Scientist: This antibody Fv covers a partly helical surface, with acidic and hydrophobic patches, on an excisionase family DNA binding domain-containing protein from Campylobacter ureolyticus.

The target sequence is: MENTITKQTPRMLRASQVAKLYSVSIPTVWRLVASGKLKTIKPTANITLFKADEVDEFFTTDIRTDKKD

The starting binder is: VH: QVQLVQSGGEVKKPGASVKVSCKASGYTFTNYTISWVRQAPGQGLEWMGWINPNYGFTNYEQKFQGRVTMTTDTSTGTAYMELRSLTSDDTAVYYCARLVPSKSSKSGLFALGVWGQGTTVTVSS VL: DIQLTQSPDSLAVSLGERATINCKSSQSLFRSTSQKNVLAWYQQKPGQPPKLLIYWASTRASGVPDRFSGSGSGTDFTLTISSLQAEDVAVYYCQQSLLGLWTFGGGTKVDIK

Colleague: Binder residues take HC or LC, for heavy or light chain, numbered sequentially along each; unlabelled residues are the target's. Initially, HC Trp50 and HC Phe57 meet the hydrophobic patch around Phe59, while LC CDR1 faces Asp53, Asp56 and Glu57. All structures and binding changes here are computed, with nothing measured at the bench. Each step is compared with the parent sequence, the best so far.

Scientist: Suppose someone swaps in HC F110K and LC N37Y. Is that an upgrade?

Colleague: Yes, a predicted upgrade, and both enter the parent sequence. In HC CDR3, Phe110 rests against Glu57 and Thr61; the lysine instead forms a salt bridge with Asp56 and lies against Thr60. A positive charge plausibly suits this acidic patch, though LC position 37, lacking lasting contact either way, could contribute indirectly.

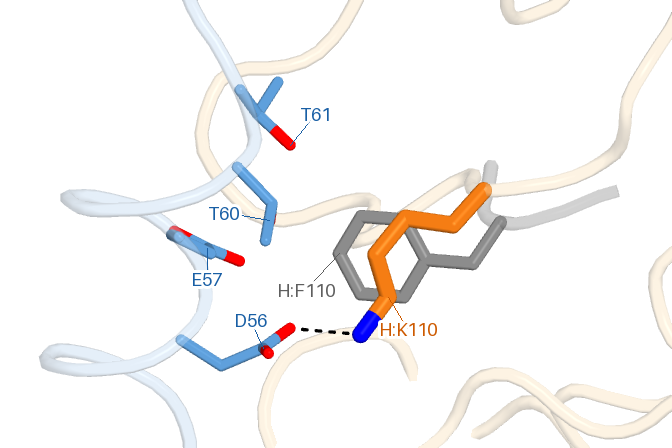
HC F110K near Asp56, Glu57, Thr60 and Thr61, with the old side chain gray, the new orange and target residues blue. Only one of the repeated predictions is pictured each time, with dashes for its possible hydrogen bonds; the text follows the consensus of the predictions, so the two can differ.

Scientist: Is binding worse or better with HC K110I and LC L99G?

Colleague: Far worse, by prediction, with no reliable placement of the binder. Isoleucine cannot form the Asp56 salt bridge, and glycine removes the LC CDR3 side chain touching Ala52 and Asp56. Either loss could matter.

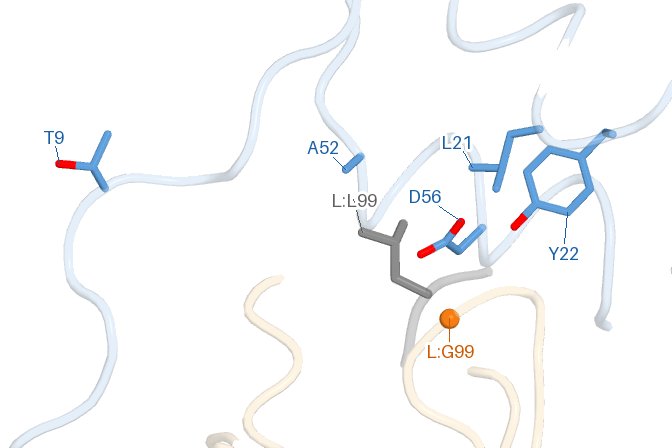
LC L99G, with the target's Leu21, Tyr22, Ala52 and Asp56.

Scientist: Does the variant with HC Y32K and HC Y55G retain less affinity?

Colleague: No, its predicted affinity is about the same, so the parent sequence stays. In HC CDR1, the lysine replaces a hydrogen bond to Asp69 with salt bridges to Asp62 and Asp69. In HC CDR2, glycine gives up tyrosine's packing against Lys37 and Phe58. Gain and loss may cancel.

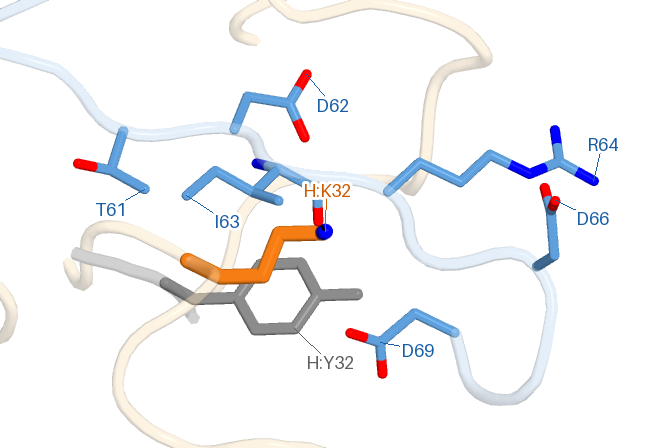
HC Y32K, with the target's Asp62, Ile63 and Asp69.

Scientist: Do HC T33D and HC K110I make a stronger or weaker binder?

Colleague: Much weaker in the prediction, which finds no convincing arrangement. Both original residues contact Thr60. The swaps remove the Asp56 salt bridge and bring negative charge toward an acidic region. HC K110I now features in two large declines, but never alone.

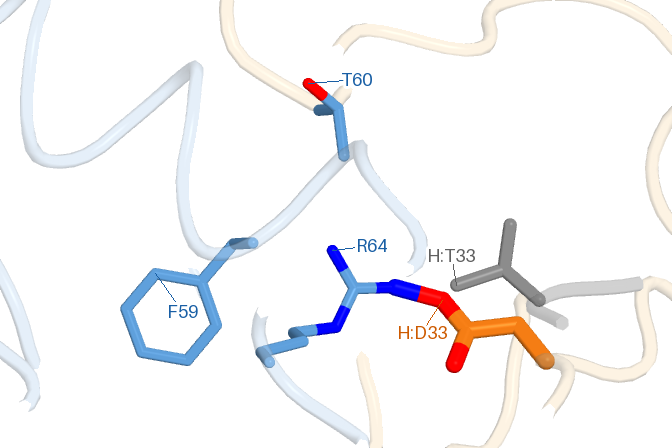
HC T33D, with the target's Phe59, Thr60 and Arg64.

Scientist: Do HC Y55D and LC Q27W weaken binding?

Colleague: Yes, the predicted drop is large, and the binding position becomes uncertain. HC Tyr55 loses the ring touching Lys37 and Phe58, while LC Gln27 has no persistent contact to lose. Glycine at HC 55 is tolerated alongside HC Y32K, so the added charge or the bulky tryptophan may matter more than the missing ring.

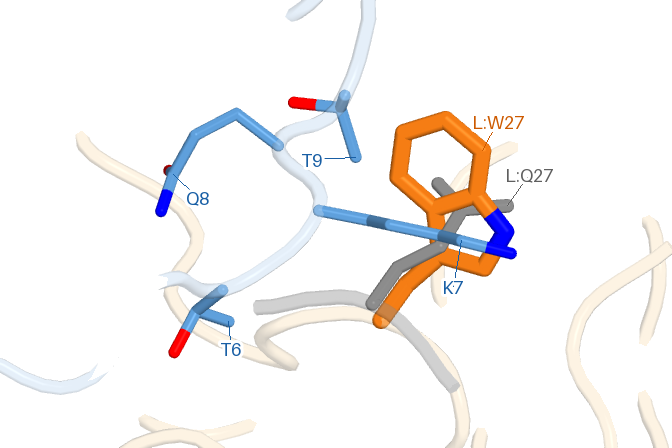
LC Q27W, with the target's Thr6, Lys7, Gln8 and Thr9.

Scientist: Give me a call on HC S107T and LC G100Q: keep, cut or indifferent?

Colleague: Cut; predicted binding worsens. HC position 107 only grazes Glu57 either way. LC Gly100 hydrogen-bonds to Tyr22 through its backbone; glutamine shifts that bond to Asp56 and presses against Leu21 and Tyr22. HC Asn59 loses its Tyr22 and Ser23 contacts, suggesting the added side chain crowds it.

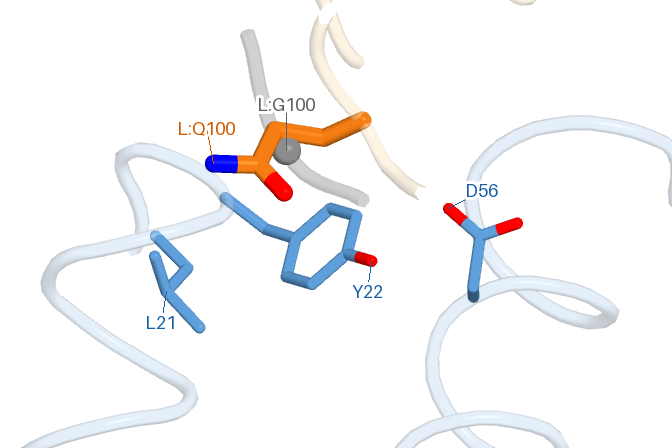
LC G100Q, with the target's Leu21, Tyr22 and Asp56.

Scientist: Would HC T58A with HC K110R be an upgrade?

Colleague: No, a predicted downgrade. HC position 58 stays marginal to Tyr22 and Ser23. Arginine keeps the Asp56 salt bridge and hydrogen-bonds to Thr60, but the binder shifts and LC Thr33 loses its backbone bond to Asp53. Perhaps lysine's slimmer tip fits better, though the alanine could be responsible.

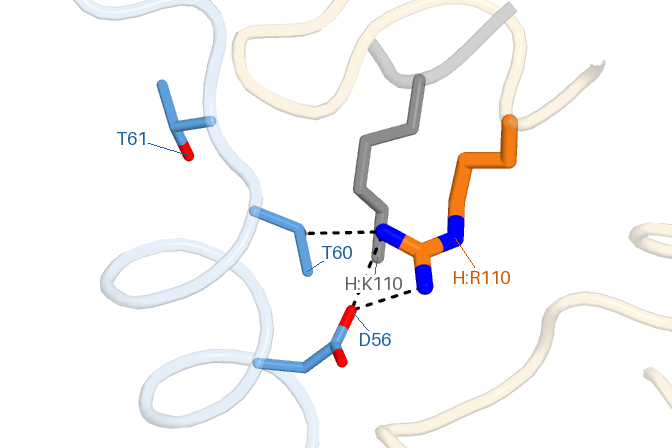
HC K110R, with the target's Asp56, Thr60 and Thr61.

Scientist: Is binding worse or better with HC F57I, K103F, S105L and K106R?

Colleague: Predicted binding is far worse. HC Phe57 spans Val24, Leu32, Phe58 and Phe59, whereas isoleucine reaches only Phe59. In HC CDR3, position 103 loses a faint Asp66 contact, 105 moves from Ile63 to Thr61, and 106 gains a salt bridge with Glu57. Lost hydrophobic coverage is a plausible cause, though not isolated.

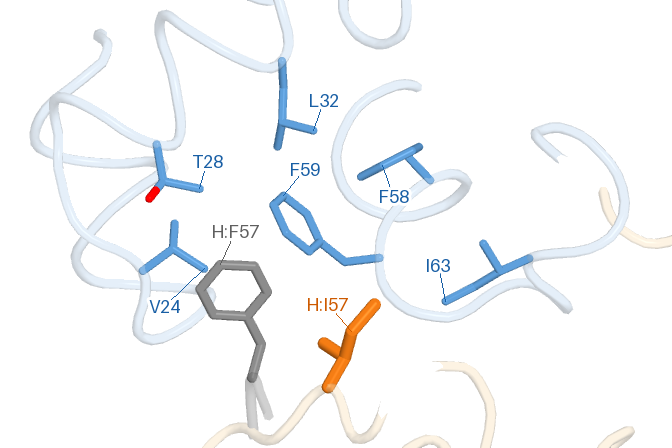
HC F57I, with the target's Val24, Leu32, Phe58 and Phe59.

Scientist: Does the variant with HC N31K and HC S107V retain less affinity?

Colleague: No, about the same is expected, and neither swap is kept. HC Asn31 skims Asp62 and Asp69, yet the lysine settles against Thr65 without pairing with either acid. HC position 107 still just brushes Glu57. Merely placing a positive charge near acids seems insufficient.

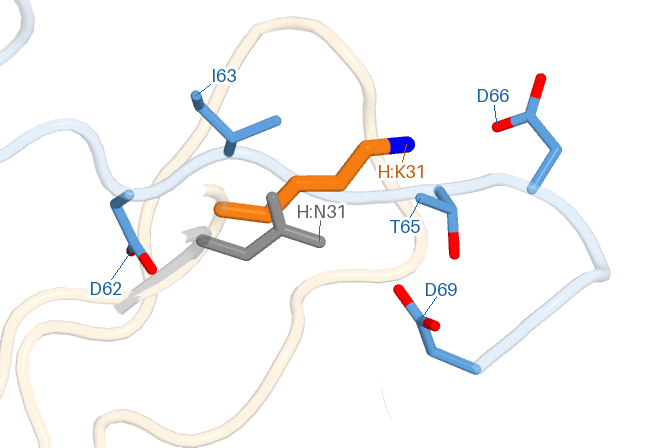
HC N31K, with the target's Asp62, Thr65 and Asp69.

Scientist: Is the variant with HC F57L and LC T33S stronger or weaker?

Colleague: Weaker, as modelled. Leucine holds Phe58 and Phe59 but misses Val24 and Leu32. The serine preserves threonine's Asp53 contacts and adds a hydrogen bond, so suspicion falls on the leucine. Like isoleucine, it covers less of this patch than an aromatic ring.

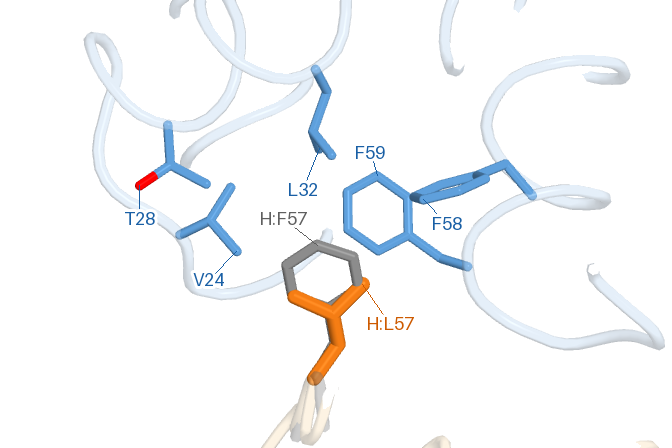
HC F57L, with the target's Val24, Leu32, Phe58 and Phe59.

Scientist: Do HC T33I and LC S28N make this a weaker binder?

Colleague: No, a stronger one by prediction, and both join the parent sequence. Isoleucine keeps threonine's Thr60 packing with a more hydrophobic side chain. The binder repositions, and LC position 28 goes from skimming Thr6, Lys7 and Gln8 to hydrogen-bonding Arg11 through its backbone. HC CDR3 gains contacts with Arg64 and Asp69, while HC Phe57 lets go of Val24 and Leu32, so the benefit may lie in the overall fit.

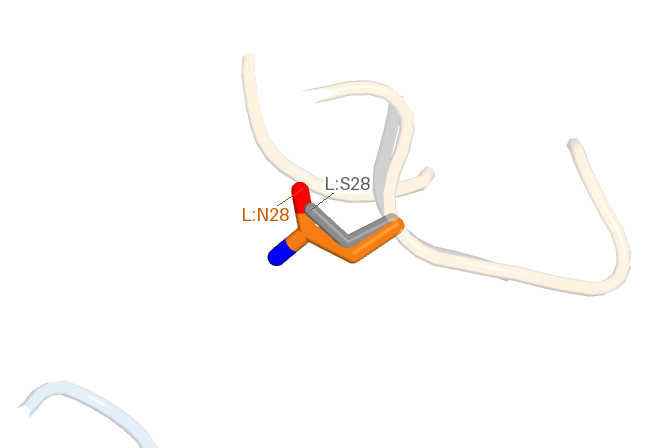
LC S28N, with the old binder laid onto the new pose and no target residue near enough to draw.

Scientist: What is your call on LC T33Y and LC L99E: keep, cut or indifferent?

Colleague: Cut; computed binding falls. Tyrosine extends threonine's Asp53 contact with a backbone bond and packing against Glu54. Glutamate leaves leucine's spot on Ala52 for Leu21 and a salt bridge with Arg11. However, HC contacts with Arg64 and Asp69 are lost, perhaps outweighing those local gains.

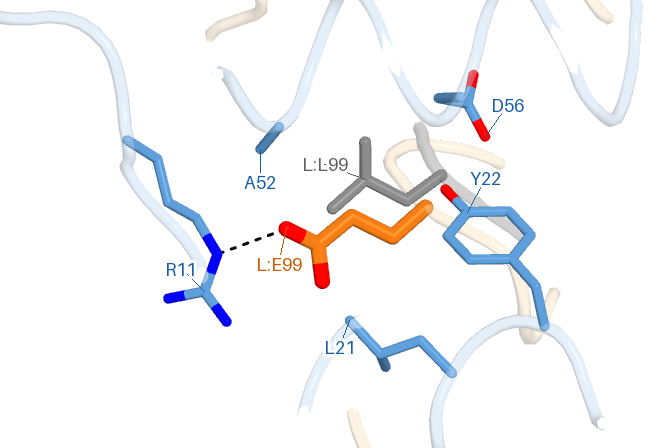
LC L99E, with the target's Arg11, Leu21 and Ala52.

Scientist: Suppose HC N52Y and LC G100S go in. Is that an upgrade?

Colleague: No, a large predicted downgrade, leaving no dependable model of the complex. In the parent sequence, HC Asn52 hydrogen-bonds to the Phe59 backbone, and LC Gly100 to Tyr22. Both swaps add bulk where space may be tight.

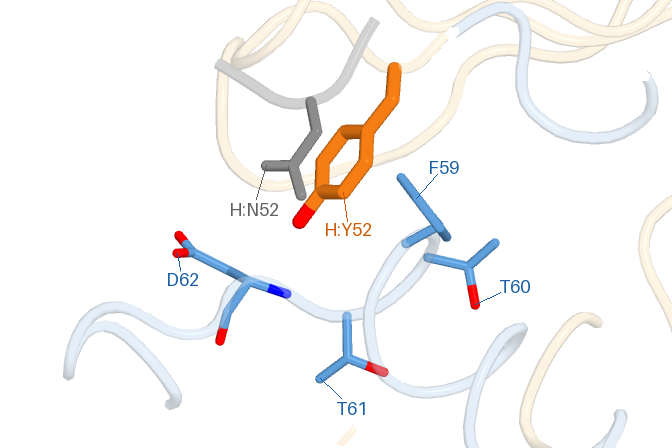
HC N52Y, with the target's Phe59, Thr60, Thr61 and Asp62.

Scientist: Is binding worse or better with HC N59I, HC S104F, LC R31D and LC L99F?

Colleague: Far worse in the prediction, with no trustworthy docking. Isoleucine cannot supply HC Asn59's hydrogen bonds to Ser23 and the Leu21 backbone. Replacing LC Arg31 removes a salt bridge and probably repels Asp53 and Asp56. The phenylalanines add bulk near Asp62 and Ala52. Blame cannot be divided among them.

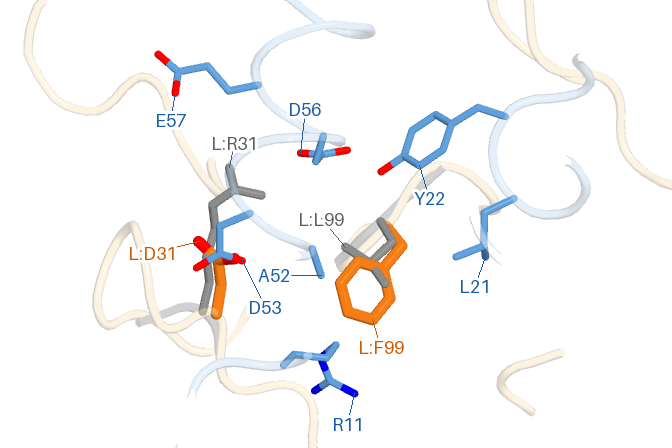
LC L99F and LC R31D, laid onto the earlier design's pose, with the target's Ala52, Asp53 and Asp56.

Scientist: Does the variant with HC N54H, HC L99D, HC V100Y and LC F30I retain less affinity?

Colleague: No, it is predicted to hold more, and all are kept. LC position 30 goes from grazing Arg11 to bonding it through the backbone. The new HC residues make no lasting contacts, giving up a faint touch on Ile63 and contacts with Arg64. Meanwhile, HC Asn31 picks up Arg64, HC Tyr55 regains Phe58, and HC Phe57 regains Val24. The loops may sit better, but contacts only partly explain the gain.

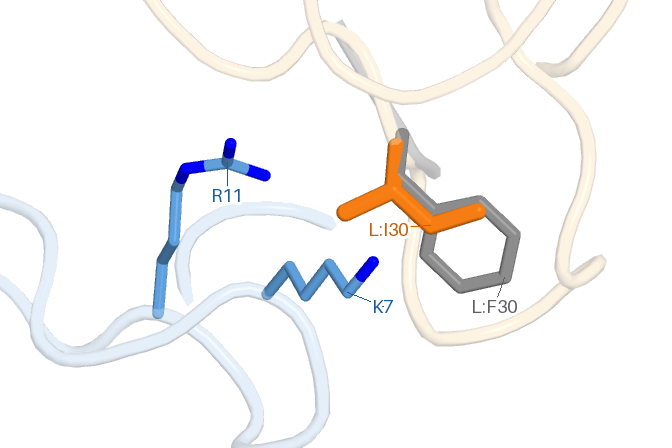
LC F30I, with the target's Lys7 and Arg11.

Scientist: Which design is best overall?

Colleague: That last one, predicted to bind far better than the start, with moderate confidence in its interface. It carries HC T33I, N54H, L99D, V100Y and F110K, plus LC S28N, F30I and N37Y.

Its sequence is: VH: QVQLVQSGGEVKKPGASVKVSCKASGYTFTNYIISWVRQAPGQGLEWMGWINPHYGFTNYEQKFQGRVTMTTDTSTGTAYMELRSLTSDDTAVYYCARDYPSKSSKSGLKALGVWGQGTTVTVSS VL: DIQLTQSPDSLAVSLGERATINCKSSQNLIRSTSQKYVLAWYQQKPGQPPKLLIYWASTRASGVPDRFSGSGSGTDFTLTISSLQAEDVAVYYCQQSLLGLWTFGGGTKVDIK

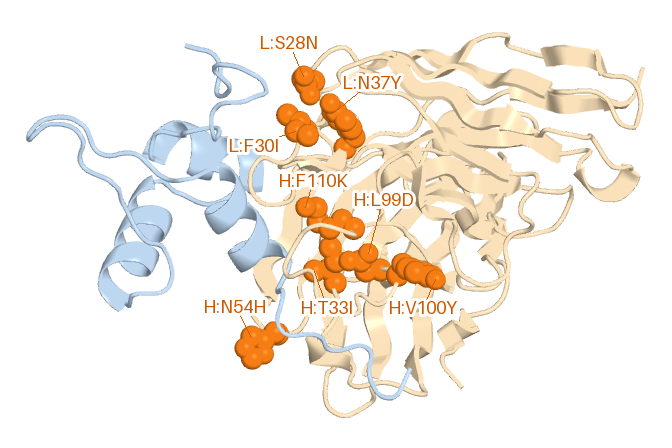
The final complex, target pale blue and binder pale orange, with side chains that differ from the start as orange spheres.

Scientist: So what does this target want from a binder?

Colleague: The predictions favor aromatics at HC 50 and 57 over the patch of Tyr22, Val24, Leu32, Phe58 and Phe59, with isoleucine at HC 33 against Thr60. The acidic patch suits lysine at HC 110 and arginine at LC 31, both pairing with Asp56. Asparagines at HC 52 and 59 supply hydrogen bonds, LC Leu99 covers Ala52, and LC Gly100 stays small beside Tyr22. The backbone at LC 28 and 30 holds Arg11.

They disfavor negative charge facing the acids, aliphatic replacements for HC Phe57, and extra bulk at HC 52 or LC 100. These are inferences from combined swaps, and a new salt bridge does not guarantee a predicted gain when contacts elsewhere give way.